# Fitting a helical minibinder to an archaeal PIN domain

The surface this binder covers, on an archaeal PIN domain-containing protein, is built mostly from helices, with nonpolar side chains set among charged ones. The binder is a 90-residue miniprotein that lays its first two helices across it. All structures here are computed, and every change in binding is a model's prediction rather than a measurement.

Target sequence: MIYADTDFFLALLKPNDWLKENAKKILQKYKGKITTSEVTFIELMLLAKRHNLDPIRLASSVMAICNIEDTKYLRAAFYIKEHNVNVFDAFHAANCNGKIISSDSVYDRLGIERINLRELEE

Starting binder: MEFTEKEKKLLEVLSDAFEDILWFYVEYEGDSDISEEELAKKAEKLAKKIIELYKEINKDPSIDAEELAKKFAAIFMSEYKEALEELKKQ

Predicted structure:
């Protein structure tokens, strides 16, 4: 497997990226051997929020290119699109398996059980 | 084929999500031997994940994710085949 940085996916996905033709050649040469990490999804979601791009479309595209099965990236994208959550909170929510320690009430709005760091009473 | 209003809205979400994936498979698979059956299964599987997350996050149990994913995969494969034929004429 060959790890691709975020800029590879940007080259493929931006309509007029100057590296697009080279990115397509790399994609064809290394079919099914390209991988990436959560860092790429975080960077792409930051760009999506800044430029009003569809975070579900970006996550789905990277997952298809890399044959990624883990749904957490789609879950993070859904939190961003449906609830306008900031990117890092969306990924914390996607990783927490339904319960989180936090002072931030955003997780309550997402239906995640929260141990309230701000107020430790029952 | 008739769709409820909720199904129509979700099909739009799926269509938008698959927009880059369509061109990826048309250009990428135009030079490869991936079967249409294999591609249809990949599209169905991803569509089902999107539908299930939509239902969970919006707390909407009314949509049959398995049935809708199959219907979307058929629509996607029809678009893929049409686009692939147009590319090959060029």
């Amino acid at each position: 497997m060959i790890y691709a940085d975020t800029d590879f996916f940007l080259a493929l996905l931006k309509p007029n990226d100057w590296l697009k033709e080279n990115a397509k050649k790399i994609l064809q040469k290394y079919k099914g051997k390209i991988t990436t990490s959560e860092v790429t999804f975080i960077e792409l979601m930051l760009l999506a929020k800044r430029h009003n791009l569809d975070p579900i479309r970006l996550a789905s595209s990277v997952m298809a290119i890399c044959n990624i099965e883990d749904t957490k990236y789609l879950r993070a994208a859904f939190y961003i699109k449906e609830h306008n959550v900031n990117v890092f909170d969306a990924f914390h929510a996607a990783n927490c398996n339904g319960k989180i320690i936090s002072s931030d009430s955003v997780y309550d709005r997402l239906g995640i059980e929260r141990i309230n760091l701000r107020e430790l009473e029952e | 084929m008739e769709f409820t209003e909720k199904e129509k809205k979700l099909l739009e979400v799926l269509s938008d999500a698959f927009e880059d994936i369509l061109w990826f498979y048309v250009e990428y698979e135009g030079d490869s031997d991936i079967s249409e059956e294999e591609l249809a299964k990949k599209a169905e599987k991803l569509a089902k994940k999107i539908i299930e997350l939509y239902k969970e996050i919006n707390k909407d149990p009314s949509i049959d994710a398995e049935e809708l994913a199959k219907k979307f995969a058929a629509i996607f494969m029809s678009e893929y085949k049409e686009a692939l034929e147009e590319l090959k004429k060029q």

At the outset, binder helix 1 puts I21 against target S60, S61 and A64, and F24 against target L27 and I65, while its E19 and D20 pair with target R57. Helix 2 runs past target N67 and E69 toward L74, R75 and F78. Mutations are always in the binder, and each design is made from the running best, initially this starting sequence.

## Helix 2 and its neighbors on helix 1

D16E/K49L/L53V is predicted to bind more tightly than the start and becomes the running best. Binder K49 had a salt bridge and a backbone hydrogen bond to target E69; leucine gives these up and rests against E69 and T71. The smaller V53 keeps leucine's contacts with target L74, R75 and F78 and adds T71, while E16, like the aspartate before it, sits near the like-charged target D54. Closer nonpolar packing may outweigh the lost polar bonds, though no single mutation can be credited.

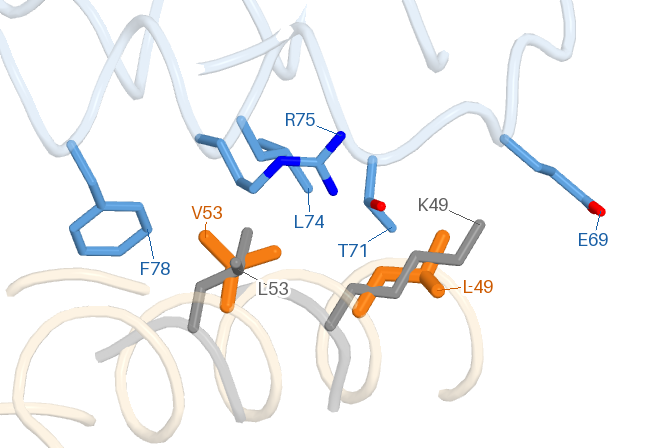
L53V and K49L beside target E69, T71, L74, R75 and F78, with old side chains in gray, new ones in orange and target residues in blue. Only one of the repeated predictions is pictured each time, with dashes for its possible hydrogen bonds; a bond that most other predictions lack is treated as absent in the text.

All told, L49Y/I50V/N58Y is expected to bind more weakly. Y49 and V50 keep their predecessors' partners, and Y58 retains the hydrogen bond to target E82 while also leaning on it. Elsewhere, binder K42 loses its hydrogen bond to target N67, and binder F24 shifts from target L12 and L13 to L27. The local contacts offer no clear explanation.

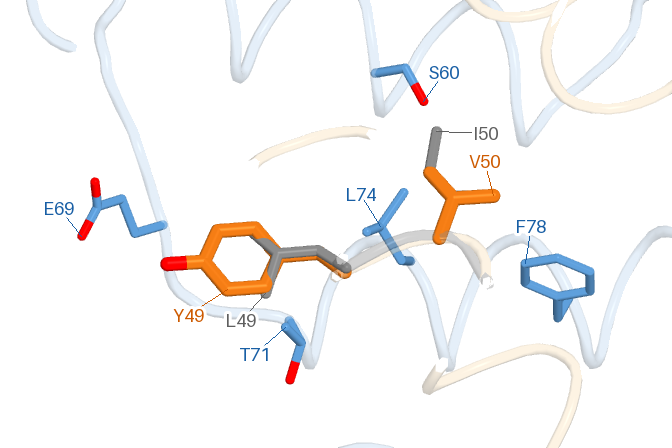
L49Y and I50V with target S60, E69, T71, L74 and F78.

With L46A/E56N, the binder likely ranks far below the running best. Binder L46 only grazed target S60, M63 and A64, and binder E56 only grazed target R75; neither replacement makes a steady contact. The K42 bond to target N67 also goes. Such light contacts hardly account for the drop, but leucine may fill space that supports the helix.

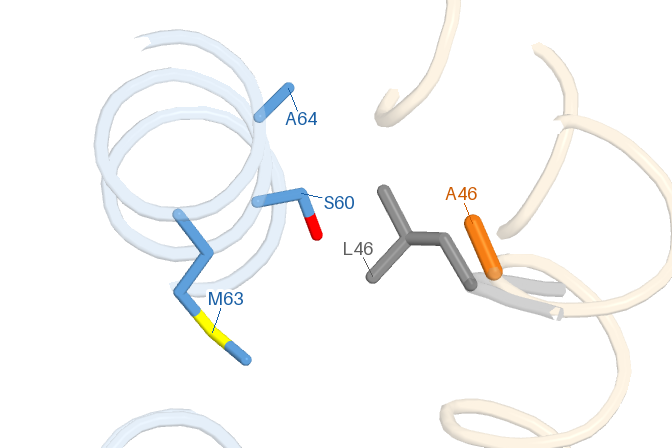
L46A with target S60, M63 and A64.

If the binder takes on L46A/L49A, its engagement will likely be impaired. A46 again falls short of the target, and A49 merely brushes target T71 and L74, where leucine lay against E69 and T71. Alanine suits a helix, so missing side-chain bulk is the more plausible cause.

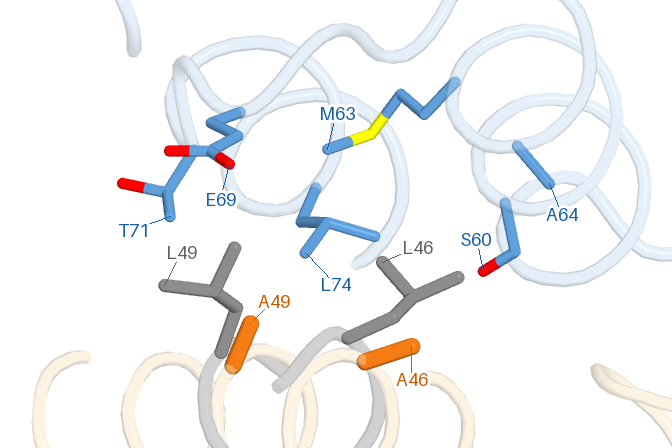
L49A and L46A with target S60, M63, A64, E69, T71 and L74.

I21S/Y28L/L49Y gives a binder that is likely looser than the running best. I21 fitted against the small target residues S60, S61 and A64, which serine scarcely reaches. L28 keeps target L27 but trades K24 for Q28, and Y49 adds a hydrogen bond to target E69. I suspect that bond cannot make up for the lost nonpolar cover at 21, although Y49 itself has now appeared in two unfavorable designs.

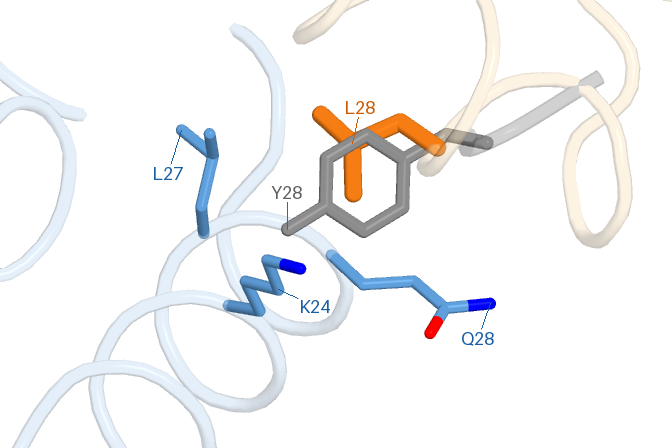
Y28L with target K24, L27 and Q28.

Y28Q/I50M/V53D is predicted to bind much more weakly. The model cannot place this binder with confidence, so its new contacts are unknown. Previously, Y28 lay along target K24 and L27, and both I50 and V53 met target L74 and F78. Burying an aspartate against those nonpolar side chains should be costly, even with target R75 nearby.

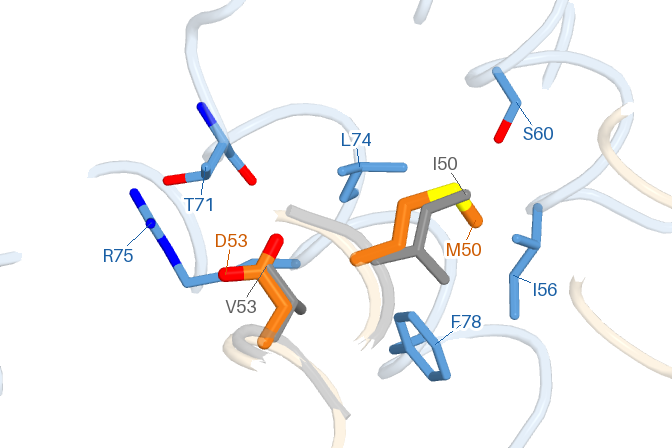
V53D and I50M laid onto the earlier design's pose, with target I56, S60, T71, L74, R75 and F78.

With F24M/Y28Q/Y54R, the predicted ranking again falls far below the running best, and no reliable binding position emerges. Three aromatic rings go at once: F24 from target L12, L13 and I65, Y28 from target K24 and L27, and Y54 from target F78. Both designs carrying Y28Q lack a dependable placement, which makes it a suspect without isolating it.

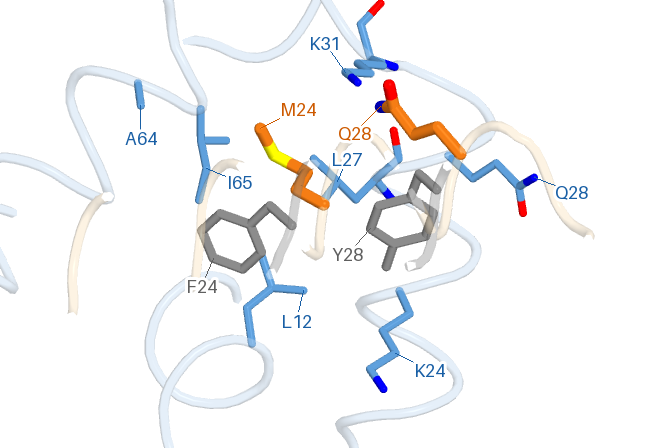
Y28Q and F24M laid onto the earlier design's pose, with target L12, K24, L27, Q28, K31 and I65.

Taking on L22P/L49K/V53L will likely impair engagement severely. K49 and L53 are the starting residues and recover their original contacts, including the salt bridge to target E69. Position 22 has no steady target contact before or after, but proline lacks the amide hydrogen a helix needs. It may disturb helix 1, on top of any cost from the reversions.

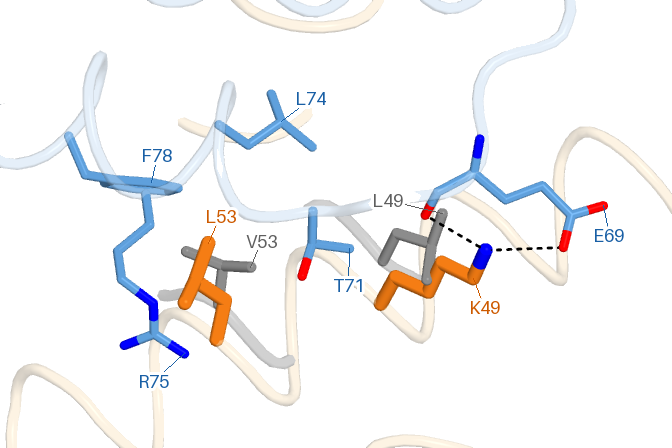
V53L and L49K with target E69, T71, L74, R75 and F78.

A17N/V53Y/I57K is likely far looser than the running best. N17 hydrogen-bonds to target D54, where alanine only skimmed nearby residues. Y53 loses valine's contact with target T71, and K57 forms a salt bridge with target E82, keeping F78 but leaving R75 and Y79. The new polar bonds apparently fail to compensate, perhaps because this patch suits compact, nonpolar side chains.

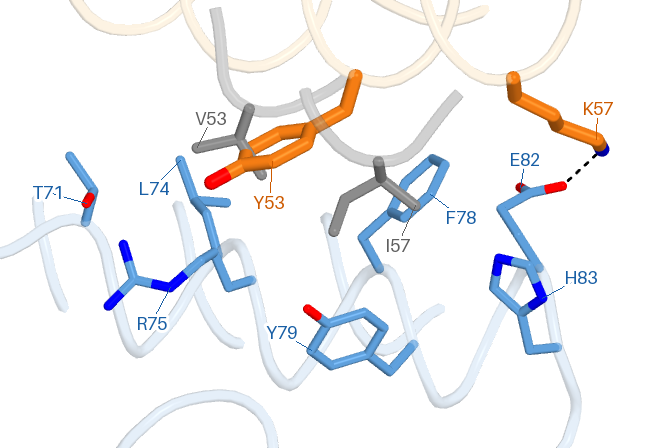
V53Y and I57K with target T71, L74, R75, F78, Y79 and E82.

## The polar rim and the connecting loop

All told, E19D/K42E is predicted to bind no differently, and the running best stands. The shorter D19 keeps the salt bridge to target R57. E42 loses lysine's hydrogen bond to target N67 and hardly touches it, which suggests that bond is dispensable and is a poor explanation for the earlier declines.

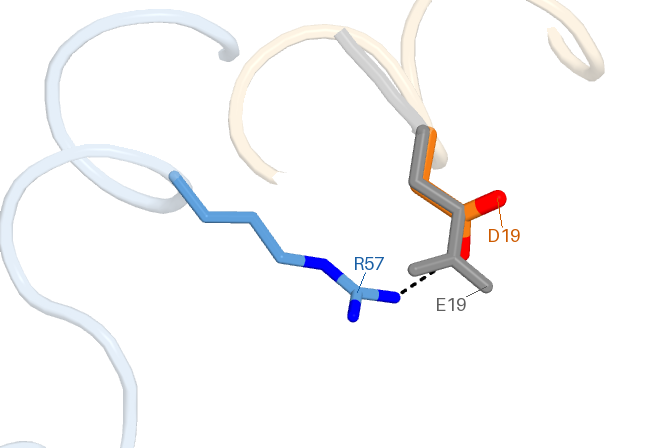
E19D with target R57.

With L10V/D33L, the binder likely ranks above the running best, and it takes over that role. Position 10 makes no steady target contact either way. In the loop between the helices, D33 had none either, whereas L33 settles against target L27 and K31, whose long side chain offers nonpolar surface. Binder F24 also gains target L27, and binder E27 pairs with target K20. The added loop packing is the likeliest cause, though L10V comes with it.

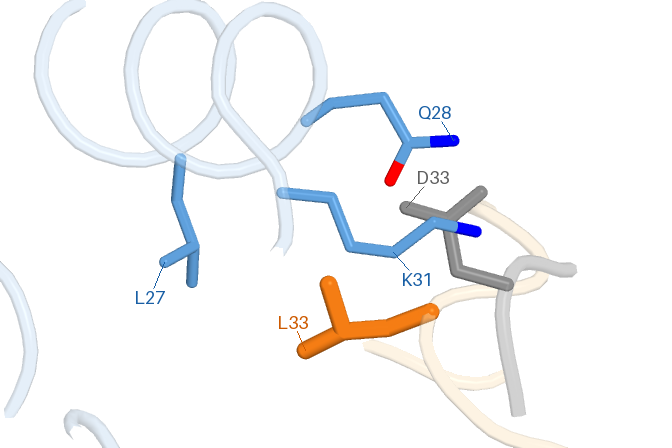
D33L with target L27, Q28 and K31, the old binder laid onto the new pose.

If the binder takes on A17F/L33Y/N58Q, its engagement will likely suffer greatly. F17 presses on target I56, where alanine lightly touched I56, R57 and S60. Y33 keeps leucine's partners and adds a backbone hydrogen bond to target K31, while Q58 loses the hydrogen bond to target E82. Binder V13 also leaves target F78. Both enlargements at 17 accompany large drops, so there may be little room there.

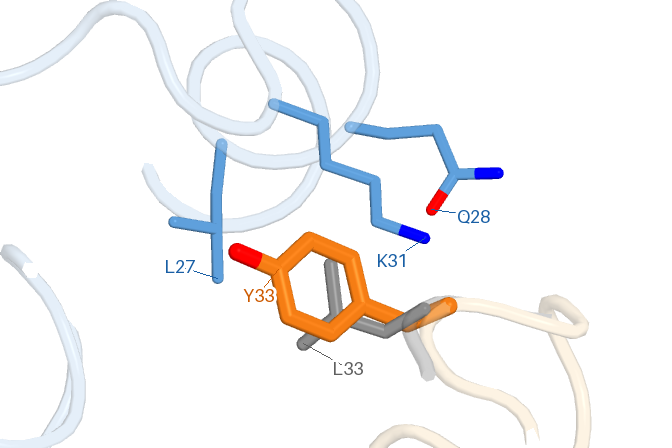
L33Y with target L27, Q28 and K31.

S15I/S35T is likely on par with the running best and is not carried forward. Neither position contacts the target steadily, before or after. Binder L33 gains a backbone hydrogen bond to target K31, with no evident benefit.

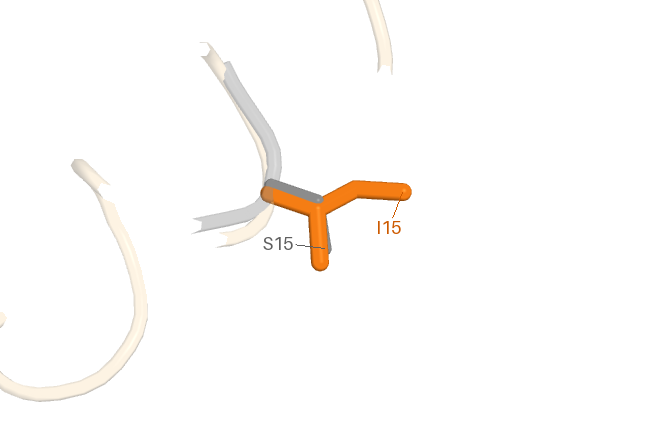
S15I, with no target residue close enough to be drawn.

## Along helix 1 and across to helix 2

V13A/F24R/Y28L is expected to bind much more weakly. A13 no longer reaches target F78. R24 keeps target L27 and I65 but loses L12, and L28 exchanges target L12 and K24 for Q28. Target L12 thus loses both aromatic partners, and a charge lands among nonpolar side chains; either could contribute.

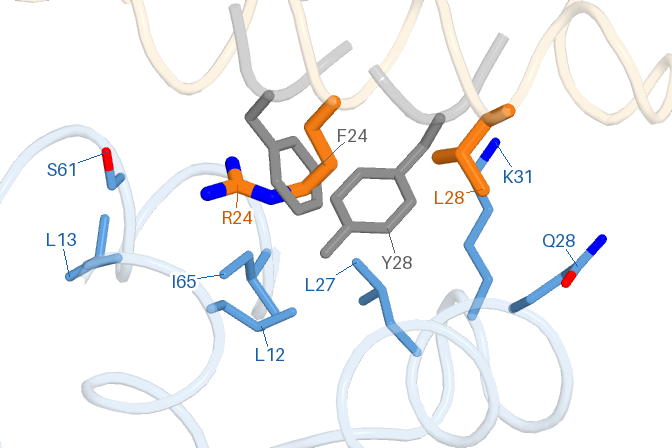
F24R and Y28L with target L12, L13, L27, Q28, K31 and I65.

With D20G/K42R/K45S, the binder likely ranks below the running best. Glycine removes D20's salt bridge to target R57 and may loosen the helix. R42 only skims target A64 and N67, to which lysine hydrogen-bonded, and S45 replaces the salt bridge to target E69 with a hydrogen bond. Since position 42 tolerated glutamate earlier, the lost salt bridges are the stronger suspects.

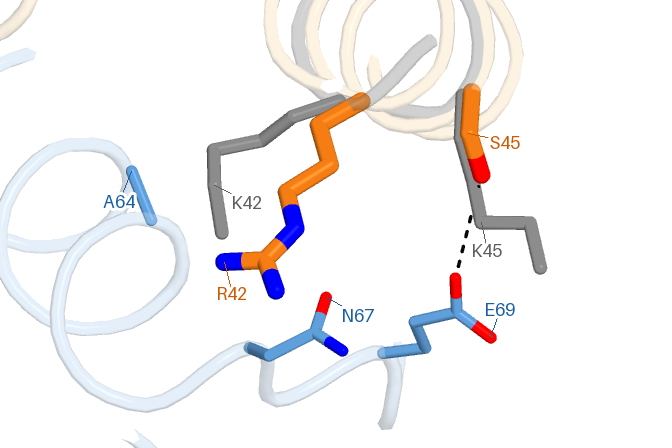
K42R and K45S with target A64, N67 and E69.

Taking on V13I/N58H will likely preserve engagement, leaving the running best in place. Isoleucine meets target F78 as valine did, and histidine keeps asparagine's hydrogen bond to target E82. Each seems to do its predecessor's job.

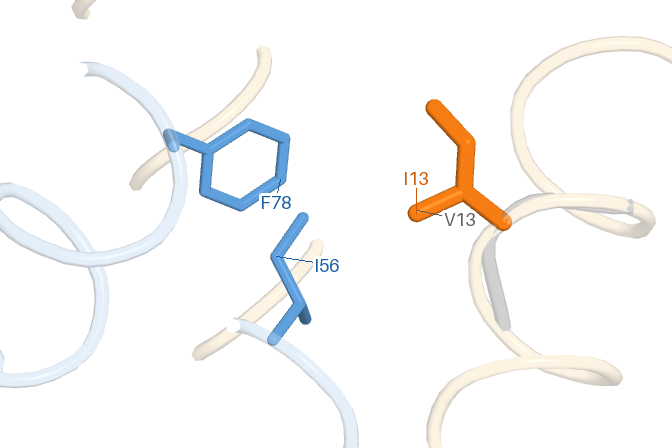
V13I with target I56 and F78.

F24M/D31N is likely on par with the running best and is not adopted. M24 holds target I65 but loses the ring's contacts with L12 and L27. N31 keeps the backbone hydrogen bond to target Q28 and also rests against it. Position 24 therefore seems not to require a ring, at least with binder Y28 and L33 present, which points toward Y28Q or Y54R in the earlier design containing F24M.

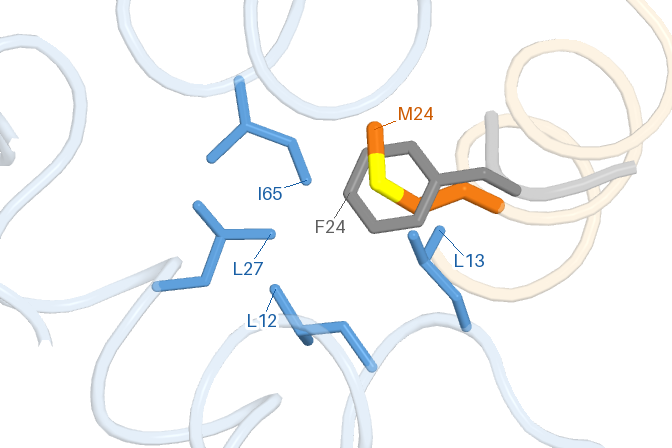
F24M with target L12, L13, L27 and I65.

All told, E27D/D31N is predicted to bind about the same and is not kept. D27 loses the salt bridge to target K20, and N31 this time loses the backbone bond to target Q28, suggesting these edge contacts matter little. Binder L33 also lifts off target L27 and K31 without a clear penalty, which tempers the case that its packing drove the earlier gain.

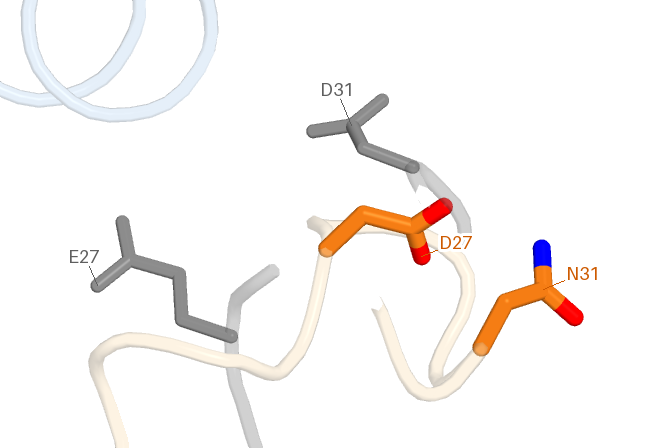
E27D and D31N, the old binder laid onto the new pose, with no target residue close enough to be drawn.

## The whole interface

The best design overall carries L10V/D16E/D33L/K49L/L53V. It is predicted to bind far better than the start, with a confidently modelled interface. In this complex, binder E16 remains near target D54 but also forms a salt bridge with target K81 and a backbone hydrogen bond to target R57.

Final binder: MEFTEKEKKVLEVLSEAFEDILWFYVEYEGDSLISEEELAKKAEKLAKLIIEVYKEINKDPSIDAEELAKKFAAIFMSEYKEALEELKKQ

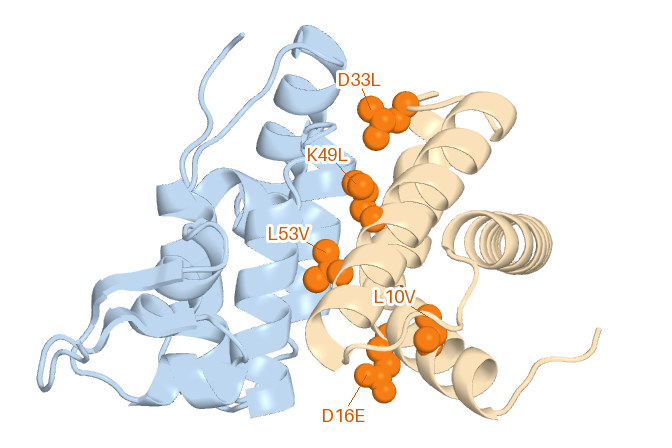
The final complex, with the target in pale blue, the binder in pale orange and side chains that differ from the start as orange spheres.

Because mutations came in groups, individual preferences remain inferences. The predictions favor nonpolar cover over the target surface from T71 to Y79, supplied by binder L49, I50, a compact V53, Y54 and I57, with valine or isoleucine at 13 also meeting target F78. Over target S60 to A64, they favor substantial aliphatic side chains at binder 21 and 46 and a small one at 17. Around target L12, L27 and I65, they favor phenylalanine or methionine at 24, tyrosine at 28 and probably leucine at 33 in the loop.

Among polar contacts, the predictions support keeping acids at binder 19 and 20 for target R57, and lysine at 45 for target E69. Binder 27, 31 and 42 look more forgiving, and 58 accepts asparagine or histidine opposite target E82. The changes to avoid, on this computed evidence, are charges at 24 or 53, proline or glycine within helix 1, bulk at 17, and trimming well-seated nonpolar side chains or trading them for polar bonds.